Substitutions in a minibinder against a thioesterase domain-containing protein

The target is a thioesterase domain-containing protein from a Gammaproteobacteria bacterium.

Target sequence: MTDPIPTASRIAREGFANHLGAELAEAETDRVVVRLPYREHLGVGRIHGGAISALVDIAATAAFWSYPDLPDTARGATVGFTINFLKLAVATDLSAEATVRRRGGTICTGNVSVTNADGDEVAVAVVTYKLSR

Starting binder sequence: HSLAELFAEVDPEVEREMREQVRLIEEQTGVEVDFRLDLDPETAIGRFTFRLRRGDDEKFVMVFIAYDPNRFGDMQDWKRYLIARAVRKILSQ

Computed backbone of the complex, before any changes:
């Protein structure tokens, strides 16, 4: 049996996600955990909110594609998300847990919680995604 | 020991323990559960793929956890976590 979620794996590991340094740590149907080990380029004095926002989009997108048997014709795009930064992330590894809350006809909604190495939430987000089958 | 050797050694344990969990789930819920375990030493990933059947309804569910010695104390800790996540996922369906 091959990877039942090959697009989710690719989203979390290749291209920009690879350049950012993201790593896919866990995946389940409707849930992923993407880690972002700390690197100096992620910010000055603190990890840049743009890097955290990118991690949110990567993790959420991977979660929406973490569904067995999506057809090769499936296409998707982020509609938007709201992110709230709750705590500064200073020289710390980050972990983003993304969960699908609802799969509608084409519109999906999910949540992302980003935690630092101590387990404190540094950001939370609600993401809306269009996934056409 | 290489990761390939560690995965080869633990594979039958994970398979046996997951099969026992499946037996209990089927008894308690009436859901028919088939699964495949894939341990890939190149990516360090352990993966379950499940087929869940209830009458005419069929659903595929998967769980994978990367083995990471910085995150897990040893292979046994990782195995227990993988199985626990898999059981939780099946029961949430």
């Amino acid at each position: 049996m091959t990877d039942p979620i090959p697009t989710a794996s690719r989203i979390a590991r290749e291209g920009f996600a690879n350049h950012l340094g993201a790593e896919l740590a866990e995946a389940e149907t409707d849930r992923v955990v993407v880690r972002l080990p700390y690197r100096e380029h992620l910010g000055v004095g603190r990890i840049h909110g743009g890097a955290i926002s990118a991690l949110v989009d990567i993790a959420a997108t991977a979660a929406f594609w973490s569904y067995p048997d999506l057809p090769d014709t499936a296409r998707g795009a982020t509609v938007g998300f709201t992110i709230n930064f709750l705590k500064l992330a200073v020289a710390t590894d980050l972990s983003a847990e993304a969960t699908v809350r609802r799969r509608g006809g084409t519109i999906c909604t999910g949540n992302v919680s980003v935690t630092n190495a101590d387990g404190d939430e540094v950001a939370v987000a609600v993401v809306t995604y269009k996934l056409s089958r | 020991h290489s990761l390939a050797e560690l995965f080869a050694e633990v594979d039958p344990e994970v398979e046996r323990e997951m099969r026992e969990q499946v037996r209990l789930i089927e008894e308690q819920t009436g859901v028919e559960v088939d699964f495949r375990l894939d341990l890939d030493p190149e990516t360090a990933i352990g993966r379950f793929t499940f087929r869940l059947r209830r009458g005419d309804d069929e659903k595929f569910v998967m769980v994978f956890i990367a083995y990471d010695p910085n995150r897990f104390g040893d292979m046994q800790d990782w195995k227990r976590y993988l199985i626990a996540r898999a059981v939780r996922k099946i029961l949430s369906q």

All structures here are computed models, and the binding outcomes are predictions drawn from them, not measurements.

The first variant, M62I+V63L, changes neighbors in the binder's third strand. M62 lies against target P4, I5 and A27 and hydrogen-bonds through its backbone to target T29, while V63 touches target E28. The pair is predicted to be harmless but no help, so the starting design stays. I62 meets target D3, P4 and I5 without the T29 bonds, and L63 only grazes the target. A new salt bridge from binder R85 to target E26 may offset lost packing.

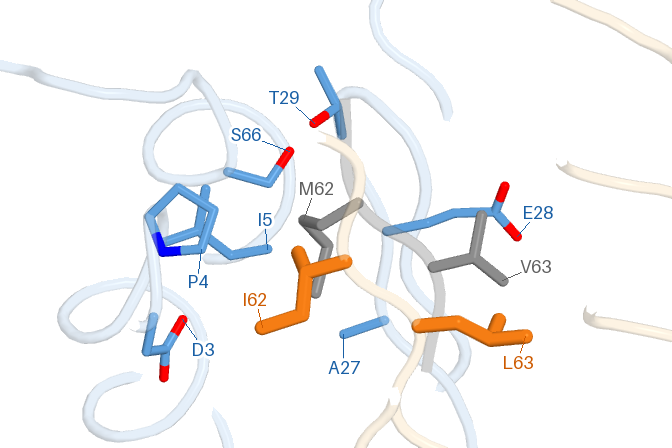
M62I+V63L near target P4, I5, E28 and T29, with old side chains gray, new ones orange and target residues blue. Throughout, dashed lines are the polar contacts of just the one model drawn; the text follows the consensus of the predictions, so the two can differ.

F60E+D68S replaces a third-strand phenylalanine resting on target P68 and a loop aspartate that skims target R35. The calculation has no preference, and neither substitution is kept. E60 only brushes target M1, and S68 has no lasting contact, suggesting that the old contacts matter little in this design.

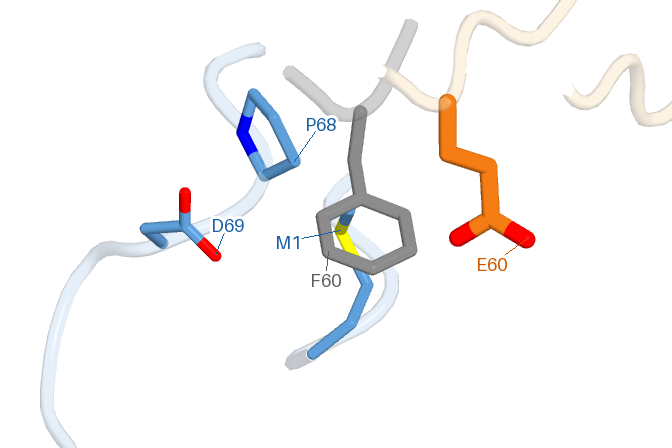
Binder F60E with target M1, P68 and D69.

M62V alone shortens the methionine that touches target P4, I5 and A27. Predicted binding is about the same, and the methionine stays. Valine keeps P4 and I5 but loses A27 and the hydrogen bonds to target T29. A smaller hydrophobic side chain seems adequate for this patch.

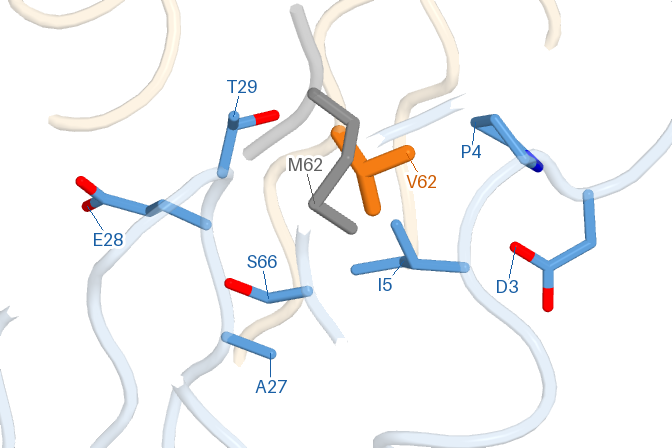
Binder M62V with target P4, I5, A27 and T29.

T49F puts an aromatic ring in the second strand, where threonine scarcely reaches target P4. It is predicted to be neutral and is not carried forward. The ring spreads across target M1, T2, D3 and P4, but chain ends are often mobile, so covering this one may be worth little.

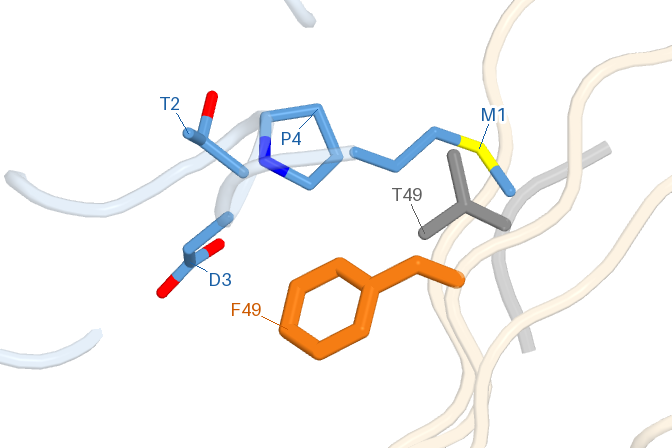
Binder T49F with target M1, T2, D3 and P4.

A66I enlarges a third-strand alanine that touches target A25 and shares a backbone hydrogen bond with it. Predicted binding hardly changes, so alanine remains. Isoleucine makes the same contacts, which suggests that this position works mainly through its backbone.

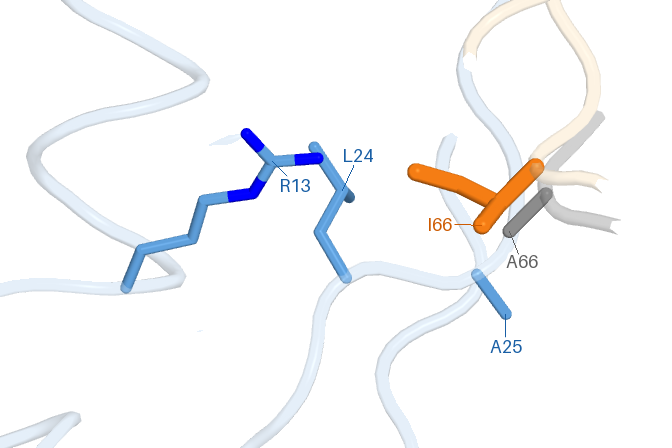
Binder A66I with target R13, L24 and A25.

R36W changes a first-strand arginine with no stable contact to the target. The variant is neither favored nor disfavored by the calculation and is set aside. Tryptophan also fails to engage the target, and the small contact shifts along the binder's third strand apparently add up to little.

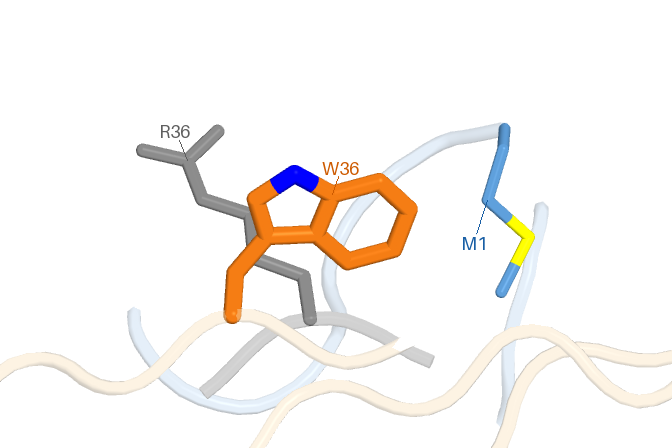
Binder R36W with target M1.

F64G removes a third-strand side chain that presses against target L24, E26 and A27, at a position whose backbone pairs with A27. The variant is predicted to bind much more tightly and becomes the best design so far. Glycine keeps the backbone hydrogen bond, and binder I45 now reaches target L24. The ring probably acted as a wedge, keeping the binder's sheet from settling against the target strand. A side chain can touch several residues and still be in the way.

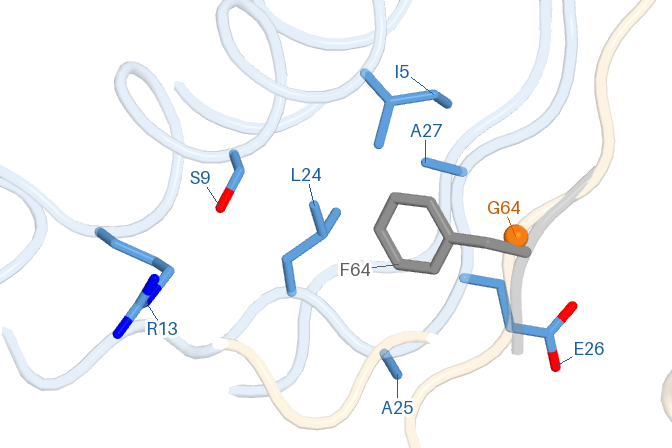
Binder F64G with target L24, A25, E26 and A27.

On this new background, R71K alters a loop arginine that lies along target E26 and forms a salt bridge with it. The substitution is predicted to impair binding and is dropped. Lysine preserves the salt bridge but not the packing, and binder K89 loses its packing with target T29. Charge alone seems insufficient, perhaps because arginine's broad, flat end covers the glutamate better.

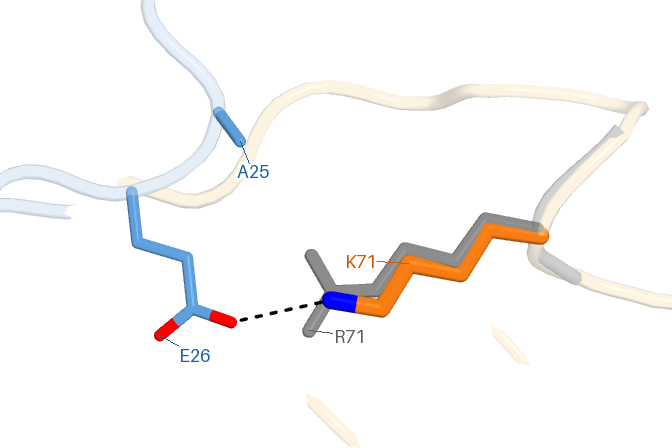
Binder R71K with target A25 and E26.

K89G strips the side chain from a second-helix lysine that touches target E28 and T29, pairing with the charge of E28 and hydrogen-bonding to the backbone of T29. The variant is predicted to bind far more weakly, so lysine stays. Glycine holds no contact with the target, and the binder shifts position. The lysine is probably an anchor, and glycine may also loosen the helix.

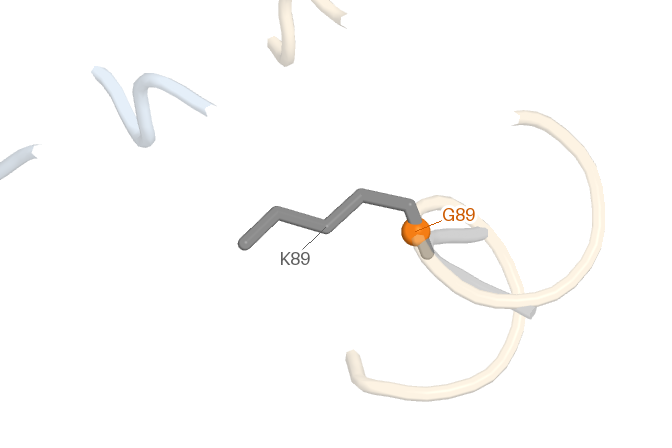
Binder K89G, with the old binder laid onto the new pose and no target residue close enough to draw.

Y81W, also in the second helix, replaces a tyrosine that rests against target E26 and hydrogen-bonds to it. It is strongly disfavored by the calculation and is not kept. Tryptophan makes no persistent target contact, and binder K89 no longer packs against target T29. The larger ring lacks a hydroxyl and presumably cannot put its own donor within reach of the glutamate.

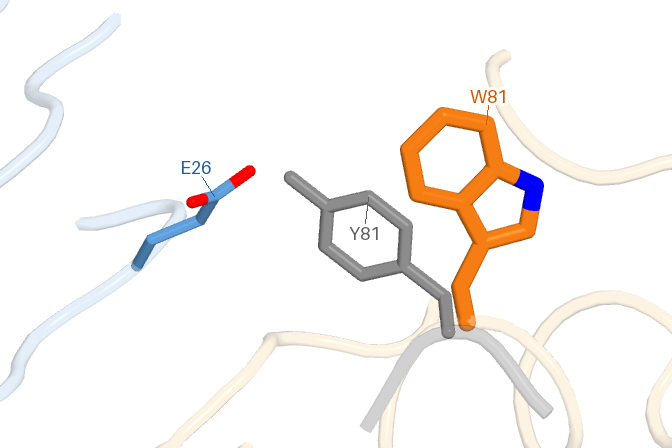
Binder Y81W with target E26.

R47S+I65V shortens two side chains. In the best design so far, second-strand R47 forms a salt bridge with target D3 and touches target I5, while third-strand I65 contacts target E26. The pair is predicted to improve binding, and both join F64G. S47 gives up the salt bridge and only grazes I5, while V65 still contacts E26. The contacts do not explain the gain. Reduced crowding is possible, but neither substitution can be credited alone.

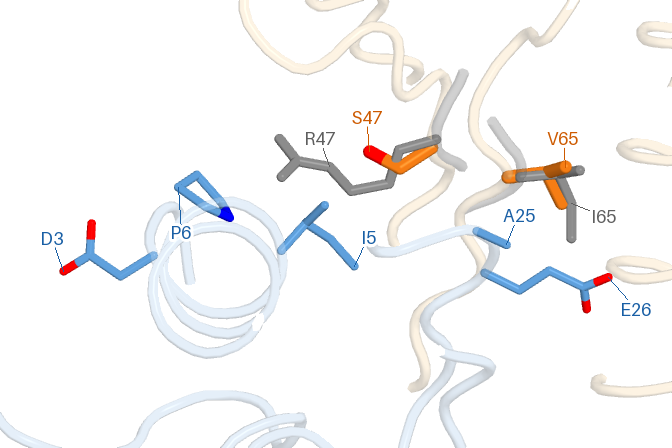
Binder R47S+I65V with target D3, I5, A25 and E26.

R71E reverses the charge of the loop arginine paired with target E26. It is predicted to be harmful, and arginine is retained. The glutamate instead touches target R35 and forms a salt bridge there, while binder D68 ends up near the similarly charged target E23. The new pairing apparently does not make up for leaving E26.

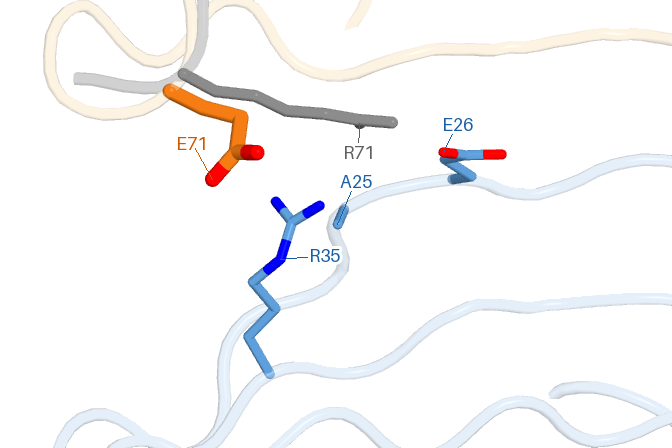
Binder R71E with target A25, E26 and R35.

M62V is now tried alongside F64G+R47S+I65V, where the methionine touches target P4, Y67 and P68 and its backbone bonds to target T29. The variant is predicted to bind more tightly and becomes the best design so far. Valine nestles against target P4, I5 and E28 and this time keeps the T29 bonds. Binder S47 also closes on target I5, although binder I45 leaves target L24. The earlier substitutions may have seated the strand so that a compact, beta-branched residue fits well. The same substitution was neutral in the starting design, so its value depends on its surroundings.

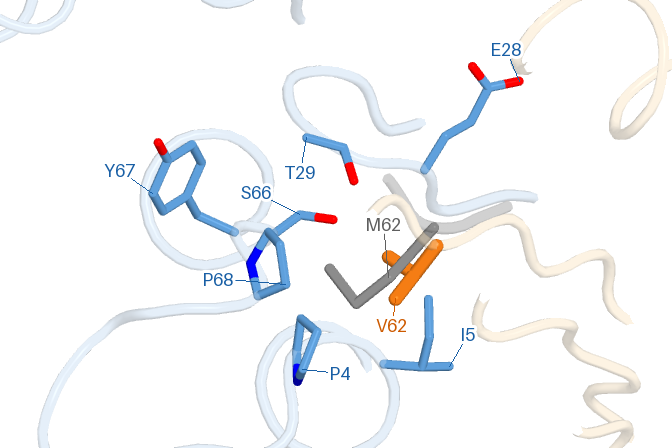
Binder M62V with target P4, I5, E28, T29, Y67 and P68.

F60I exchanges the ring lying on target P68 for a branched aliphatic side chain. It is predicted to be harmless, with no gain, and phenylalanine stays. Isoleucine still covers P68, though binder V61 loses touch with target T29. This contact does not seem to need an aromatic ring.

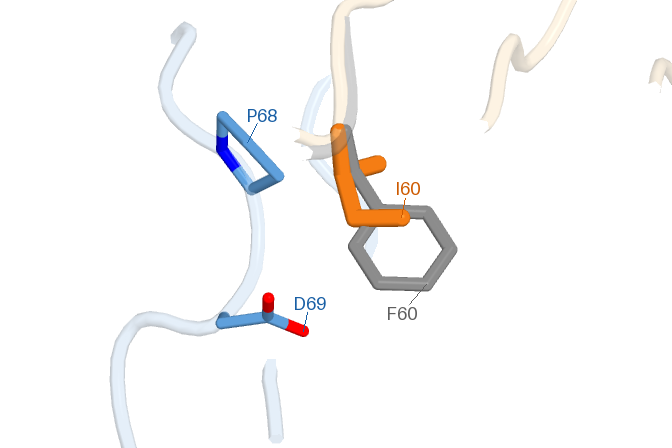
Binder F60I with target P68 and D69.

K89F puts a large hydrophobic residue in place of the helix lysine that bonds to target E28 and the backbone of target T29. The variant is predicted to bind more weakly and is discarded. Phenylalanine touches both residues but makes neither polar interaction, and a new salt bridge from binder R85 to target E26 does not rescue it. What matters at position 89 is probably the charged amino group more than bulk.

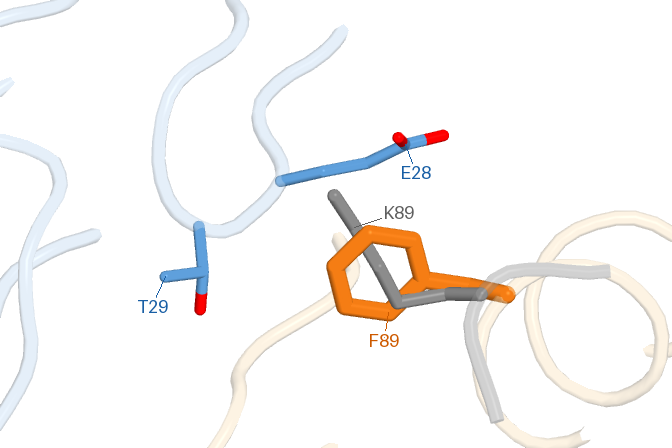
Binder K89F with target E28 and T29.

V62N introduces a polar side chain of similar size where valine sits against target P4, I5 and E28. The calculation disfavors it, so valine remains. Asparagine retains P4, I5 and the backbone bonds to target T29, but loses E28, and binder V61 slips off T29. An amide likely pays for shedding water beside proline and isoleucine side chains that offer no hydrogen bond in return.

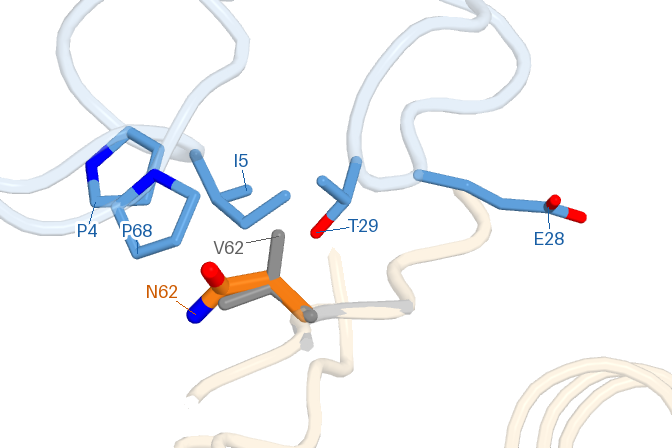
Binder V62N with target P4, I5, E28 and T29.

V62F+K89F places rings at both the valine beside target P4, I5 and E28 and the lysine bonded to target E28 and T29. The combination is predicted to impair binding severely and is not kept. F62 keeps valine's contacts and extends to target A27, T29, S66, Y67 and P68, while F89 again lacks the polar bonds. Since K89F alone costs less, the ring at 62 probably adds harm through crowding, despite its wider reach.

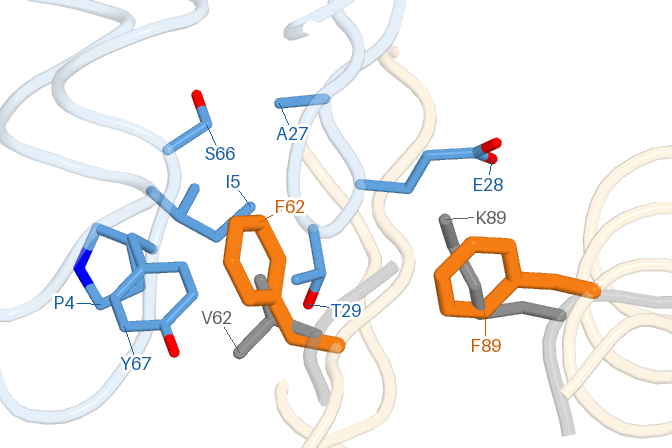
Binder V62F+K89F with target P4, I5, E28, T29, S66 and Y67.

F60D+R71K changes the phenylalanine on target P68 together with the arginine on target E26. This variant is predicted to bind much more weakly, and the best design so far stands. D60 still touches P68 but brings a negative charge near target D69, and K71 again keeps only the salt bridge. Binder S47, V61 and V62 also lose packing. Repulsion may compound the cost of R71K, but F60D is never tried alone, so its share is uncertain.

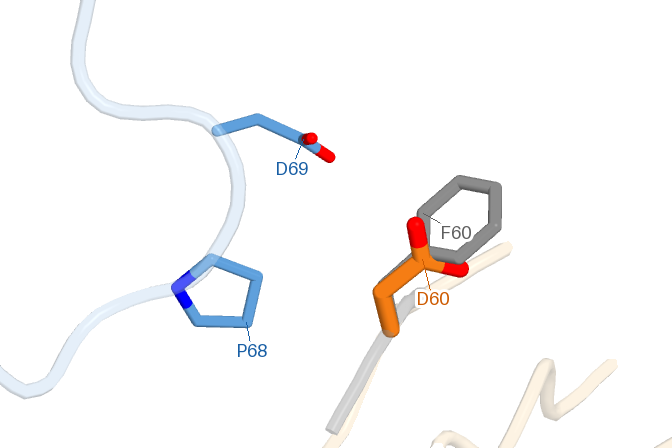
Binder F60D with target P68 and D69.

The best design overall is R47S+M62V+F64G+I65V. It is predicted to bind much more tightly than the starting design, and its interface is modeled with confidence.

Final binder sequence: HSLAELFAEVDPEVEREMREQVRLIEEQTGVEVDFRLDLDPETAIGSFTFRLRRGDDEKFVVVGVAYDPNRFGDMQDWKRYLIARAVRKILSQ

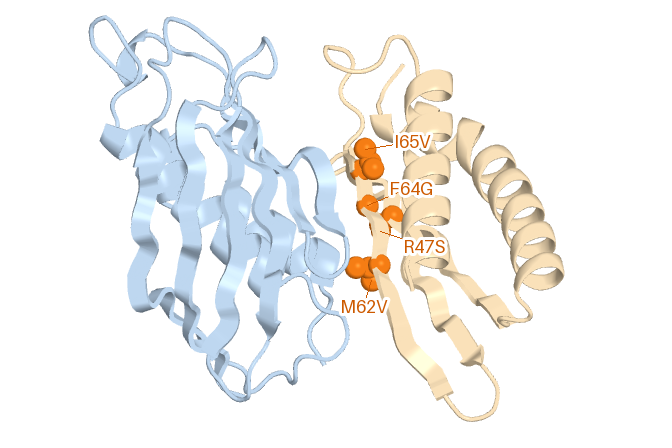
The whole final complex, with the target pale blue, the binder pale orange and side chains that differ from the start as orange spheres.

For this target, the predictions favor a binder strand laid closely along target A25 to T29, with backbone hydrogen bonds from binder positions 62, 64 and 66 to target T29, A27 and A25. They prefer glycine to phenylalanine at 64 and, once the other substitutions are present, a compact hydrophobic valine at 62 against target P4 and I5. The smaller binder residues S47 and V65 are favored as a pair, and binder positions 60 and 66 both tolerate isoleucine.

Around that strand, the predictions favor specific partners for the target's glutamates: binder R71 and Y81 for target E26, and binder K89 for target E28 and the T29 backbone, with binder R85 also pairing with E28. Even the conservative R71K and Y81W are predicted to be harmful. The calculation likewise argues against a negative charge at binder position 71, glycine or phenylalanine at 89, asparagine and probably a ring at 62, and possibly an acid close to target D69. Extra bulk brings no predicted gain in these variants, even where it touches more of the target.